A tyrosine on a strand of MerD, a helix-turn-helix transcriptional regulator, offers a binder both an aromatic ring to pack against and a hydroxyl for hydrogen bonding. Here a 73-residue minibinder is mutated against the surface around it. All structures and binding effects come from computation, and none has been checked by experiment.

Target sequence: MNAYTISKLARDSGFSAAVVHNYTQRGLLRPARCTPSGYRIYDIEALERLRLIQAGRKAGIPLAELEAICRALNEHDGVRLARSITAARSRITEVRAALDAFDGVLAALNRLPSAPNRERPPKVRGAVLTTHAI

Starting binder: MRHVSQDAYKFMLDEYKGNLSEAERREIESAFSEEERRLFEEFKRFARRRGYRVGDGISEDEFKRLMEEFERS

Predicted complex (target, then binder):
């Protein structure tokens, strides 16, 4: 069976039911149909969509950018999808650069001498390390 | 203590109020997990022992009390 209620979808994806509901309201996620009594029935595409959202969030892509991709997919809008993918790939480039920069900060910290009873050399302390992002 | 999801609670309430045609009830039920379907059968046995049957038109307050008792059992 490829049919999912919100509760089954939440369990199988690892998201809370509240998040699945919120994503549906925001247009990231669409049910395959609604019953006359108002139940949303999802299919395997919804589970795949949640996995895409999860991967993007883990990669540091803002939810708004993931939302743009999801809406373009829902609308079968290839031009808008291409734009949204390009924006997300640009974000990935920015995130990679930020990660590389912070890795350099950690490497510099790891080169600091152990300081049992004295201060560290001044050239490392304030001027080099104080302009971190955030 | 048992956990009943919000959509499972709403579905069971709708069943006992008599709000669902049999065709719609079957469609919704099949979209729940096997674990949830087993929970529905457990609840039906629990409720039947207390004189409640699917489609009886139970009030929401009475259903809430019944469900709270079930969750504690």
């Amino acid at each position: 069976m490829n049919a999912y209620t919100i509760s089954k979808l939440a369990r199988d994806s690892g998201f809370s039911a509240a998040v699945v509901h919120n994503y549906t309201q925001r247009g990231l996620l669409r049910p395959a149909r609604c019953t006359p009594s108002g139940y949303r029935i999802y299919d395997i595409e919804a589970l795949e969509r949640l996995r895409l959202i999860q991967a993007g969030r883990k990669a540091g892509i803002p939810l708004a950018e993931l939302e743009a991709i999801c809406r373009a997919l829902n609308e079968h809008d290839g031009v808008r999808l291409a734009r949204s993918i390009t924006a997300a790939r640009s974000r990935i480039t920015e995130v990679r650069a930020a990660l590389d920069a912070f890795d350099g900060v950690l490497a510099a910290l790891n080169r600091l001498p152990s300081a049992p009873n004295r201060e560290r050399p001044p050239k490392v302390r304030g001027a080099v390390l104080t302009t971190h992002a955030i | 203590m048992r956990h009943v999801s919000q959509d499972a609670y709403k579905f069971m309430l709708d069943e006992y109020k008599g709000n669902l045609s049999e065709a719609e009830r079957r469609e919704i039920e099949s979209a729940f997990s096997e674990e949830e379907r087993r929970l529905f059968e457990e609840f039906k046995r629990f409720a039947r022992r207390r004189g409640y049957r699917v489609g009886d038109g139970i009030s929401e307050d009475e259903f809430k009390r019944l469900m709270e008792e079930f969750e504690r059992s």

The site includes the target's Tyr39, Arg33, Thr35 and Ile41 on strands, Ser7 and Arg11 on a helix, and Ala3 to Thr5, Pro36 and Ser37 in loops. The binder meets it with its first three helices and a loop. Each mutant is made from, and compared with, the best design so far, called the parent. Mutations always refer to the binder.

What does Met67Val do to a helix 4 position with no steady target contact?

Prediction: The calculation favors neither version, and the parent stays. The shorter, branched valine makes no steady contact either.

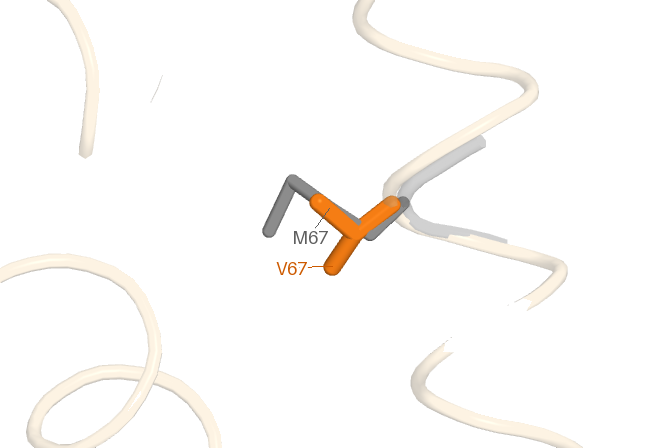
Met67Val, with no target residue near enough to draw; close-ups show old side chains in gray, new ones in orange and target residues in blue. In every panel, a dashed line is a polar contact in that particular model; the description keeps to bonds found in a majority of the models.

What if Met67Val is paired with Leu13Lys in helix 1, where the leucine also lacks a steady contact?

Prediction: The pair comes out ahead and becomes the parent. Neither new residue engages the target, but the binder's Lys10 gains a hydrogen bond to the backbone of target Ser37. Since Met67Val alone was neutral, Leu13Lys probably contributes, perhaps by subtly repositioning helix 1.

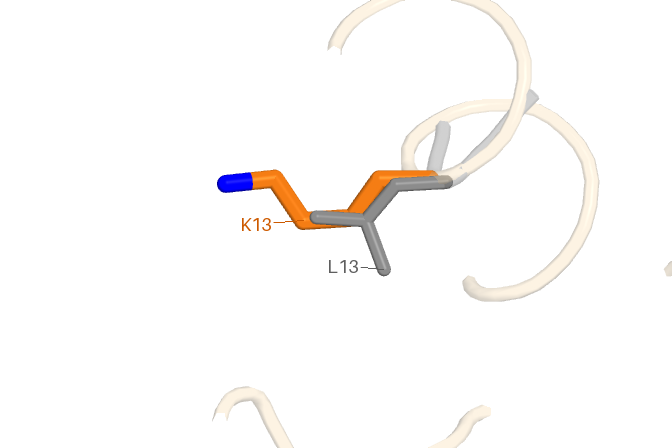
Leu13Lys, with no target residue in drawing range.

Asp14 in helix 1 hydrogen-bonds to target Tyr39, and Glu27 in helix 2 forms a salt bridge with target Arg33. How do Asp14Asn and Glu27Ser fare together?

Prediction: The effect is strongly negative, and no reliable binding arrangement emerges. Both mutations remove a negative charge, which could weaken the hydrogen bond and would end the salt bridge. Their shares of the loss cannot be separated.

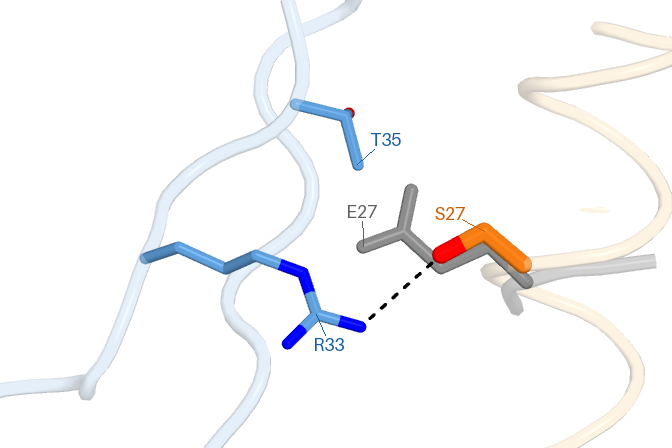
Glu27Ser beside target Arg33 and Thr35.

Gln6 in helix 1 has no lasting contact with the target. Does Gln6Glu matter?

Prediction: The calculation favors this mutant, and it becomes the parent. Glu6 has no lasting contact either, so direct interactions do not explain the gain. A negative charge near the start of a helix may stabilize it.

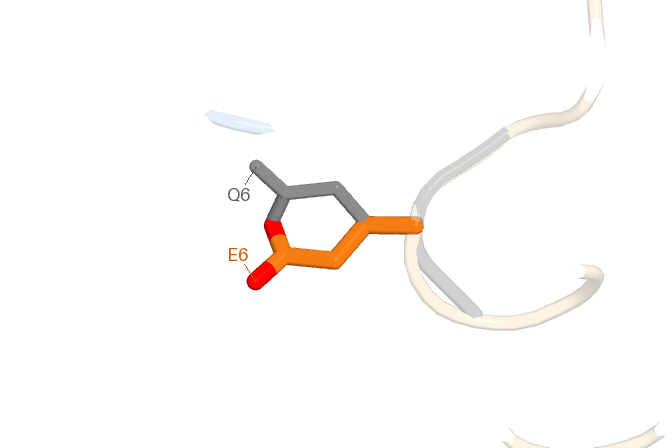
Gln6Glu, with no target residue close enough to show.

How about Arg49Glu, a charge reversal at a helix 3 position without steady target contact?

Prediction: The mutant is level with the parent and is set aside. The glutamate finds no target partner either.

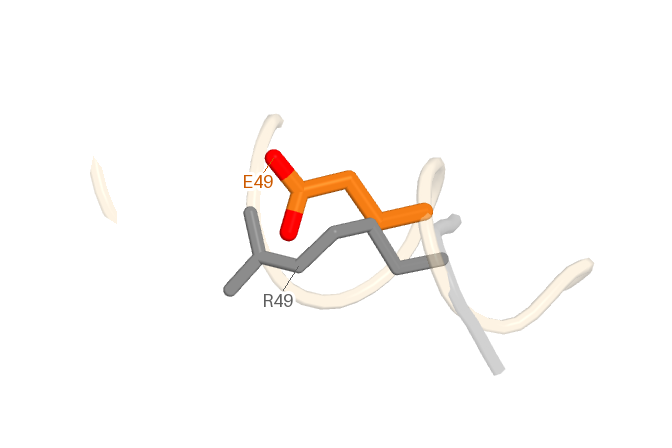
Arg49Glu, with no target residue nearby to draw.

What happens when Arg49Glu is joined by Glu15Gln, which neutralizes a helix 1 residue that also has no steady contact?

Prediction: The effect is neutral, so neither mutation is kept. Both positions remain unengaged.

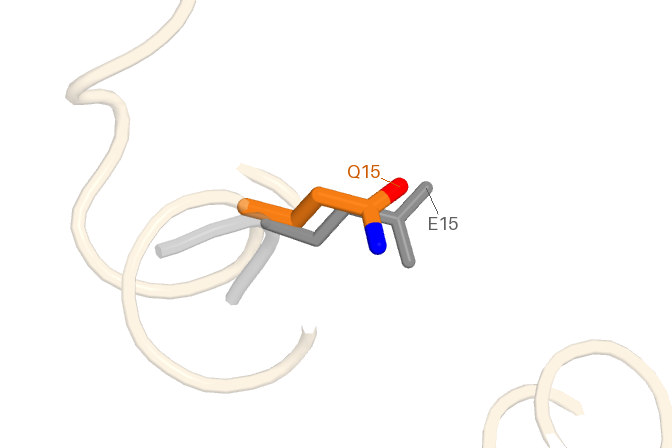
Glu15Gln, with no target residue within drawing distance.

Lys64 in helix 4 makes no sustained target contact. What comes of Lys64Arg?

Prediction: Little changes, and the parent stands. Arginine keeps the charge and likewise stays clear of the target.

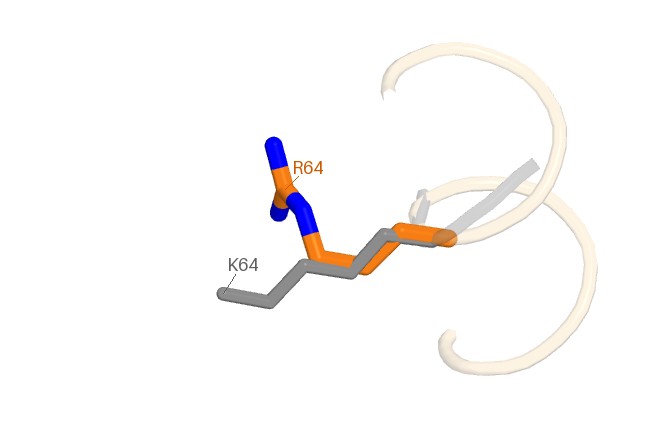
Lys64Arg, with no target residue close enough to appear.

Phe32, in the loop after helix 2, packs against target Thr5. What does Phe32Trp do there?

Prediction: It is heavily disfavored by the calculation, which cannot place the binder with confidence. The larger indole ring probably does not fit the space that phenylalanine fills.

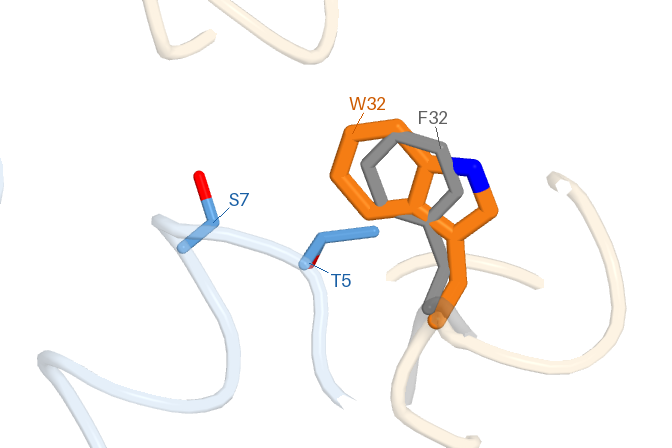
Phe32Trp near target Thr5 and Ser7.

In the current parent, Glu36 in helix 3 hydrogen-bonds to target Ser7. What follows from shortening it with Glu36Asp?

Prediction: The effect is positive, and this mutant is the new parent. Asp36 forms a salt bridge with target Arg11 in place of the Ser7 bond. The starting design's glutamate also reached Arg11, so the shorter side chain may simply hold that pairing more steadily.

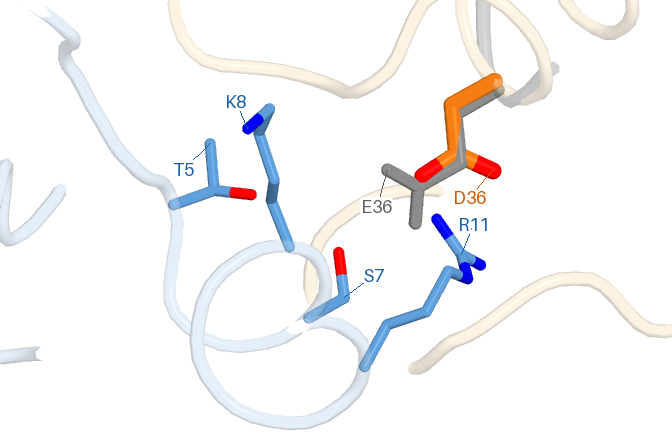
Glu36Asp with target Thr5, Ser7, Lys8 and Arg11.

Glu24 in helix 2 lies against target Thr35, Pro36 and Ser37, hydrogen-bonding to Thr35, Ser37 and the Ser37 backbone. How does Glu24Lys compare?

Prediction: It falls far behind, with no dependable model of the complex. This stretch appears to need a well-placed hydrogen-bond acceptor, and lysine's ammonium group can only donate.

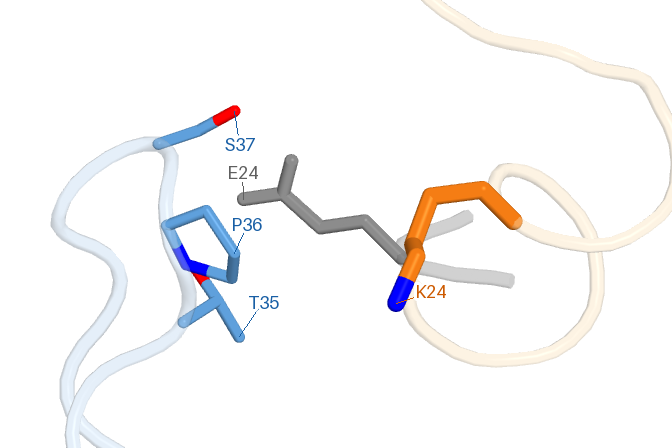
Glu24Lys next to target Thr35, Pro36 and Ser37.

Ile28 in helix 2 rests on target Thr35 and Tyr39, while Glu35 in helix 3 now only grazes target Arg11. What do Ile28Phe and Glu35Trp bring?

Prediction: The calculation strongly disfavors the pair. Phe28 spreads across target Arg33, Cys34, Thr35, Tyr39 and Ile41, and its backbone hydrogen-bonds to Tyr39, while Trp35 has no steady contact. The binder shifts: its Asp7 gains packing on Tyr39, and its Lys10 on Ser37 and Gly38, but Asp7 loses hydrogen bonds to Thr5 and the backbone of Ile6 and Ser7. Added bulk may push the binder out of register, though neither mutation is isolated.

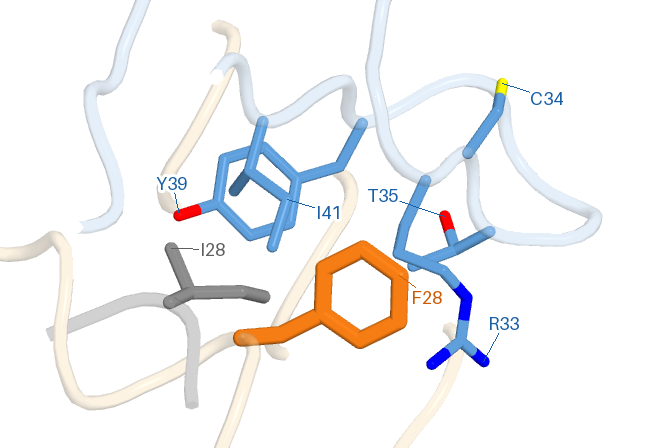
Ile28Phe with target Arg33, Cys34, Thr35, Tyr39 and Ile41.

Lys10 in helix 1 bonds to the backbone of target Ser37, packs against Tyr39 and hydrogen-bonds to it through its own backbone. Leu20, in a binder loop, just brushes both target residues. What is the effect of Lys10Leu with Leu20Tyr?

Prediction: The effect is sharply negative, and the binder's placement becomes uncertain. Leucine has no side-chain donor for Ser37, and tyrosine may crowd the edge of the interface. Either could be responsible.

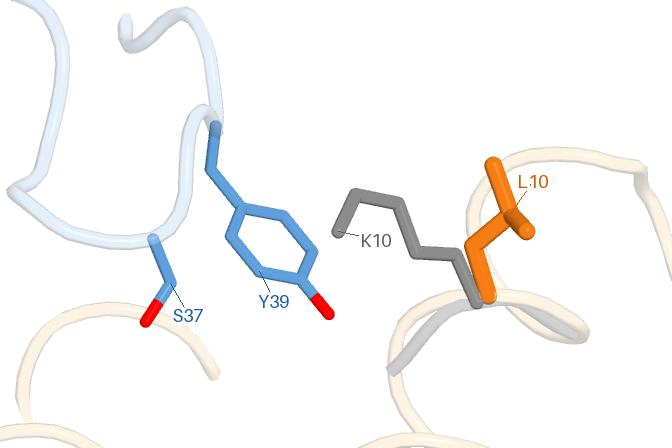
Lys10Leu, overlaid on the parent's pose, with target Ser37 and Tyr39.

Glu24 bonds to target Thr35 and Ser37, and Glu35 lightly touches target Arg11. Where do Glu24Asp and Glu35Gln leave the design?

Prediction: They leave it far behind, without a convincing docked structure. Aspartate keeps the charge but may be too short for Glu24's hydrogen bonds. That would fit the lysine result, although the charge lost at position 35 could also contribute.

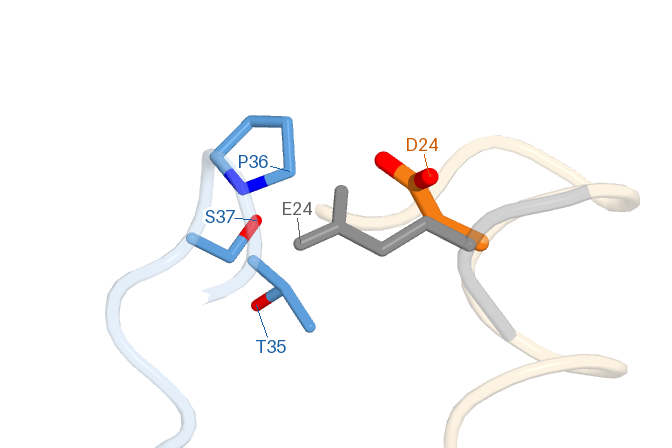
Glu24Asp, overlaid on the parent's pose, with target Thr35, Pro36 and Ser37.

Phe11 in helix 1 packs against target Tyr39 and hydrogen-bonds to it through the binder backbone. How does Phe11Met perform?

Prediction: The mutant is strongly disfavored. Met11 keeps the backbone bond but loses the packing, suggesting that a flexible hydrophobic chain is a poor substitute for a flat ring here.

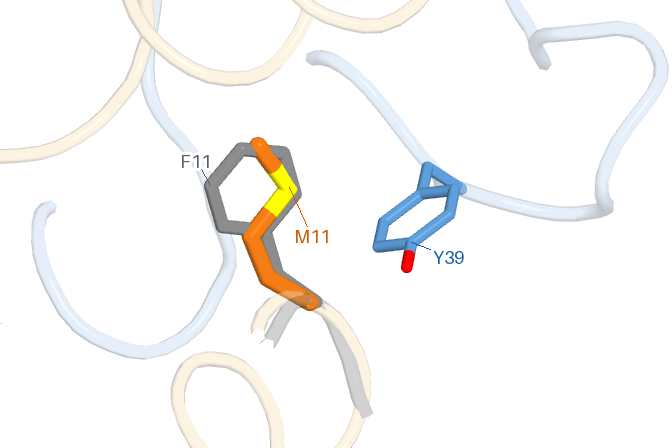
Phe11Met beside target Tyr39.

Asp61 in helix 4 has no steady target partner. Does lengthening it with Asp61Glu have an effect?

Prediction: The two designs are about even, and the parent is retained. Glu61 keeps the charge and gains no contact.

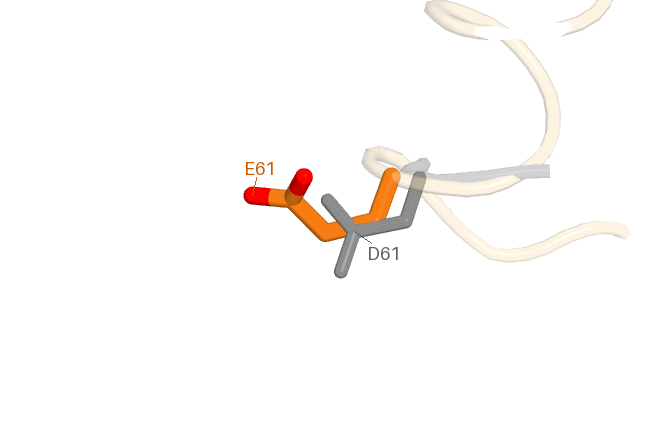
Asp61Glu, with no target residue near enough to include.

Ala31 in helix 2 nestles against target Ala3, Tyr4 and Ile41, and shares a backbone-to-backbone hydrogen bond with Thr5. What does the larger side chain of Ala31Ile do?

Prediction: The mutant comes out far behind. Ile31 touches all of these residues, but the backbone bond disappears, and the binder's Glu24 loses its packing on target Thr35, Pro36 and Ser37. Isoleucine probably wedges helix 2 away from the target.

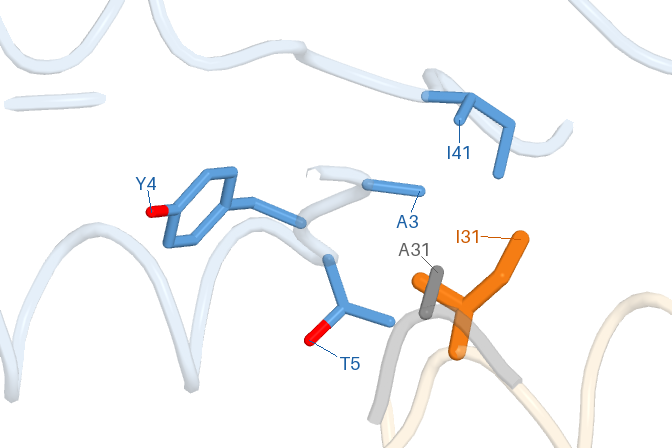
Ala31Ile among target Ala3, Tyr4, Thr5 and Ile41.

What about Glu35Asp, given the glutamate's faint contact with target Arg11?

Prediction: The effect is neutral, and the parent stays. Asp35 has no steady contact, so that touch seems dispensable, at least while the charge is kept.

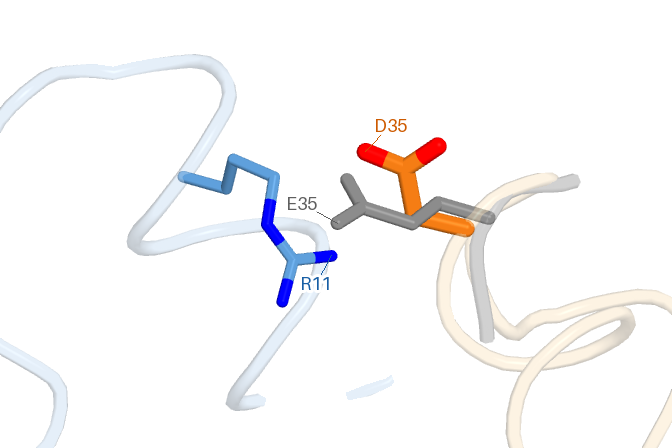
Glu35Asp near target Arg11.

The best design carries Gln6Glu, Leu13Lys, Glu36Asp and Met67Val. It is far ahead of the start in the prediction, and its interface is modeled with confidence.

Final binder: MRHVSEDAYKFMKDEYKGNLSEAERREIESAFSEEDRRLFEEFKRFARRRGYRVGDGISEDEFKRLVEEFERS

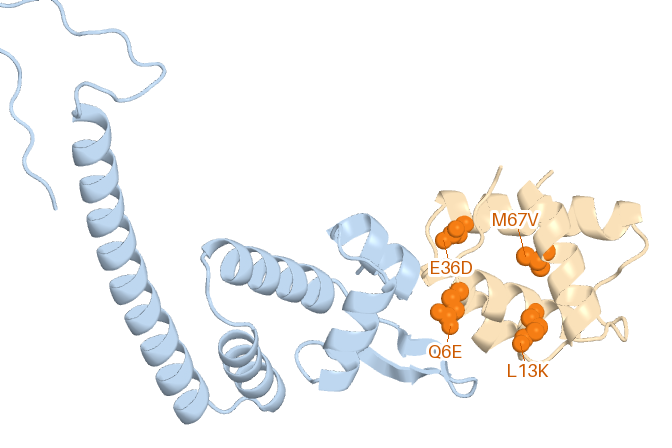
The final complex, with the target in pale blue, the binder in pale orange and side chains that differ from the start as orange spheres.

For this target, the predictions favor closely fitted packing surrounded by precise polar contacts. Around target Tyr39, they favor an aromatic ring at binder position 11, with Lys10, Asp14 and Ile28 alongside. Target Thr35 and Ser37 are best met by glutamate at 24. Position 31 should stay small so that the backbone can reach target Thr5, and phenylalanine suits 32 better than tryptophan.

Acidic residues serve the rest of the site: Asp7 bonds to target Thr5 through Ser7, Glu27 pairs with Arg33, and Asp36 pairs with Arg11, helped by a hydrogen bond from the binder's Ser33. Asp7 and Ser33 were never varied, and positions 10, 14, 27 and 28 changed only in pairs, so their individual importance is less certain. Away from the interface most mutations are neutral, though Glu6 and probably Lys13 help. The predictions argue against adding bulk where helix 2 and its loop already fit, giving up the ring at 11, and neutralizing, reversing or shortening the acids that face Tyr39, Arg33 and Ser37.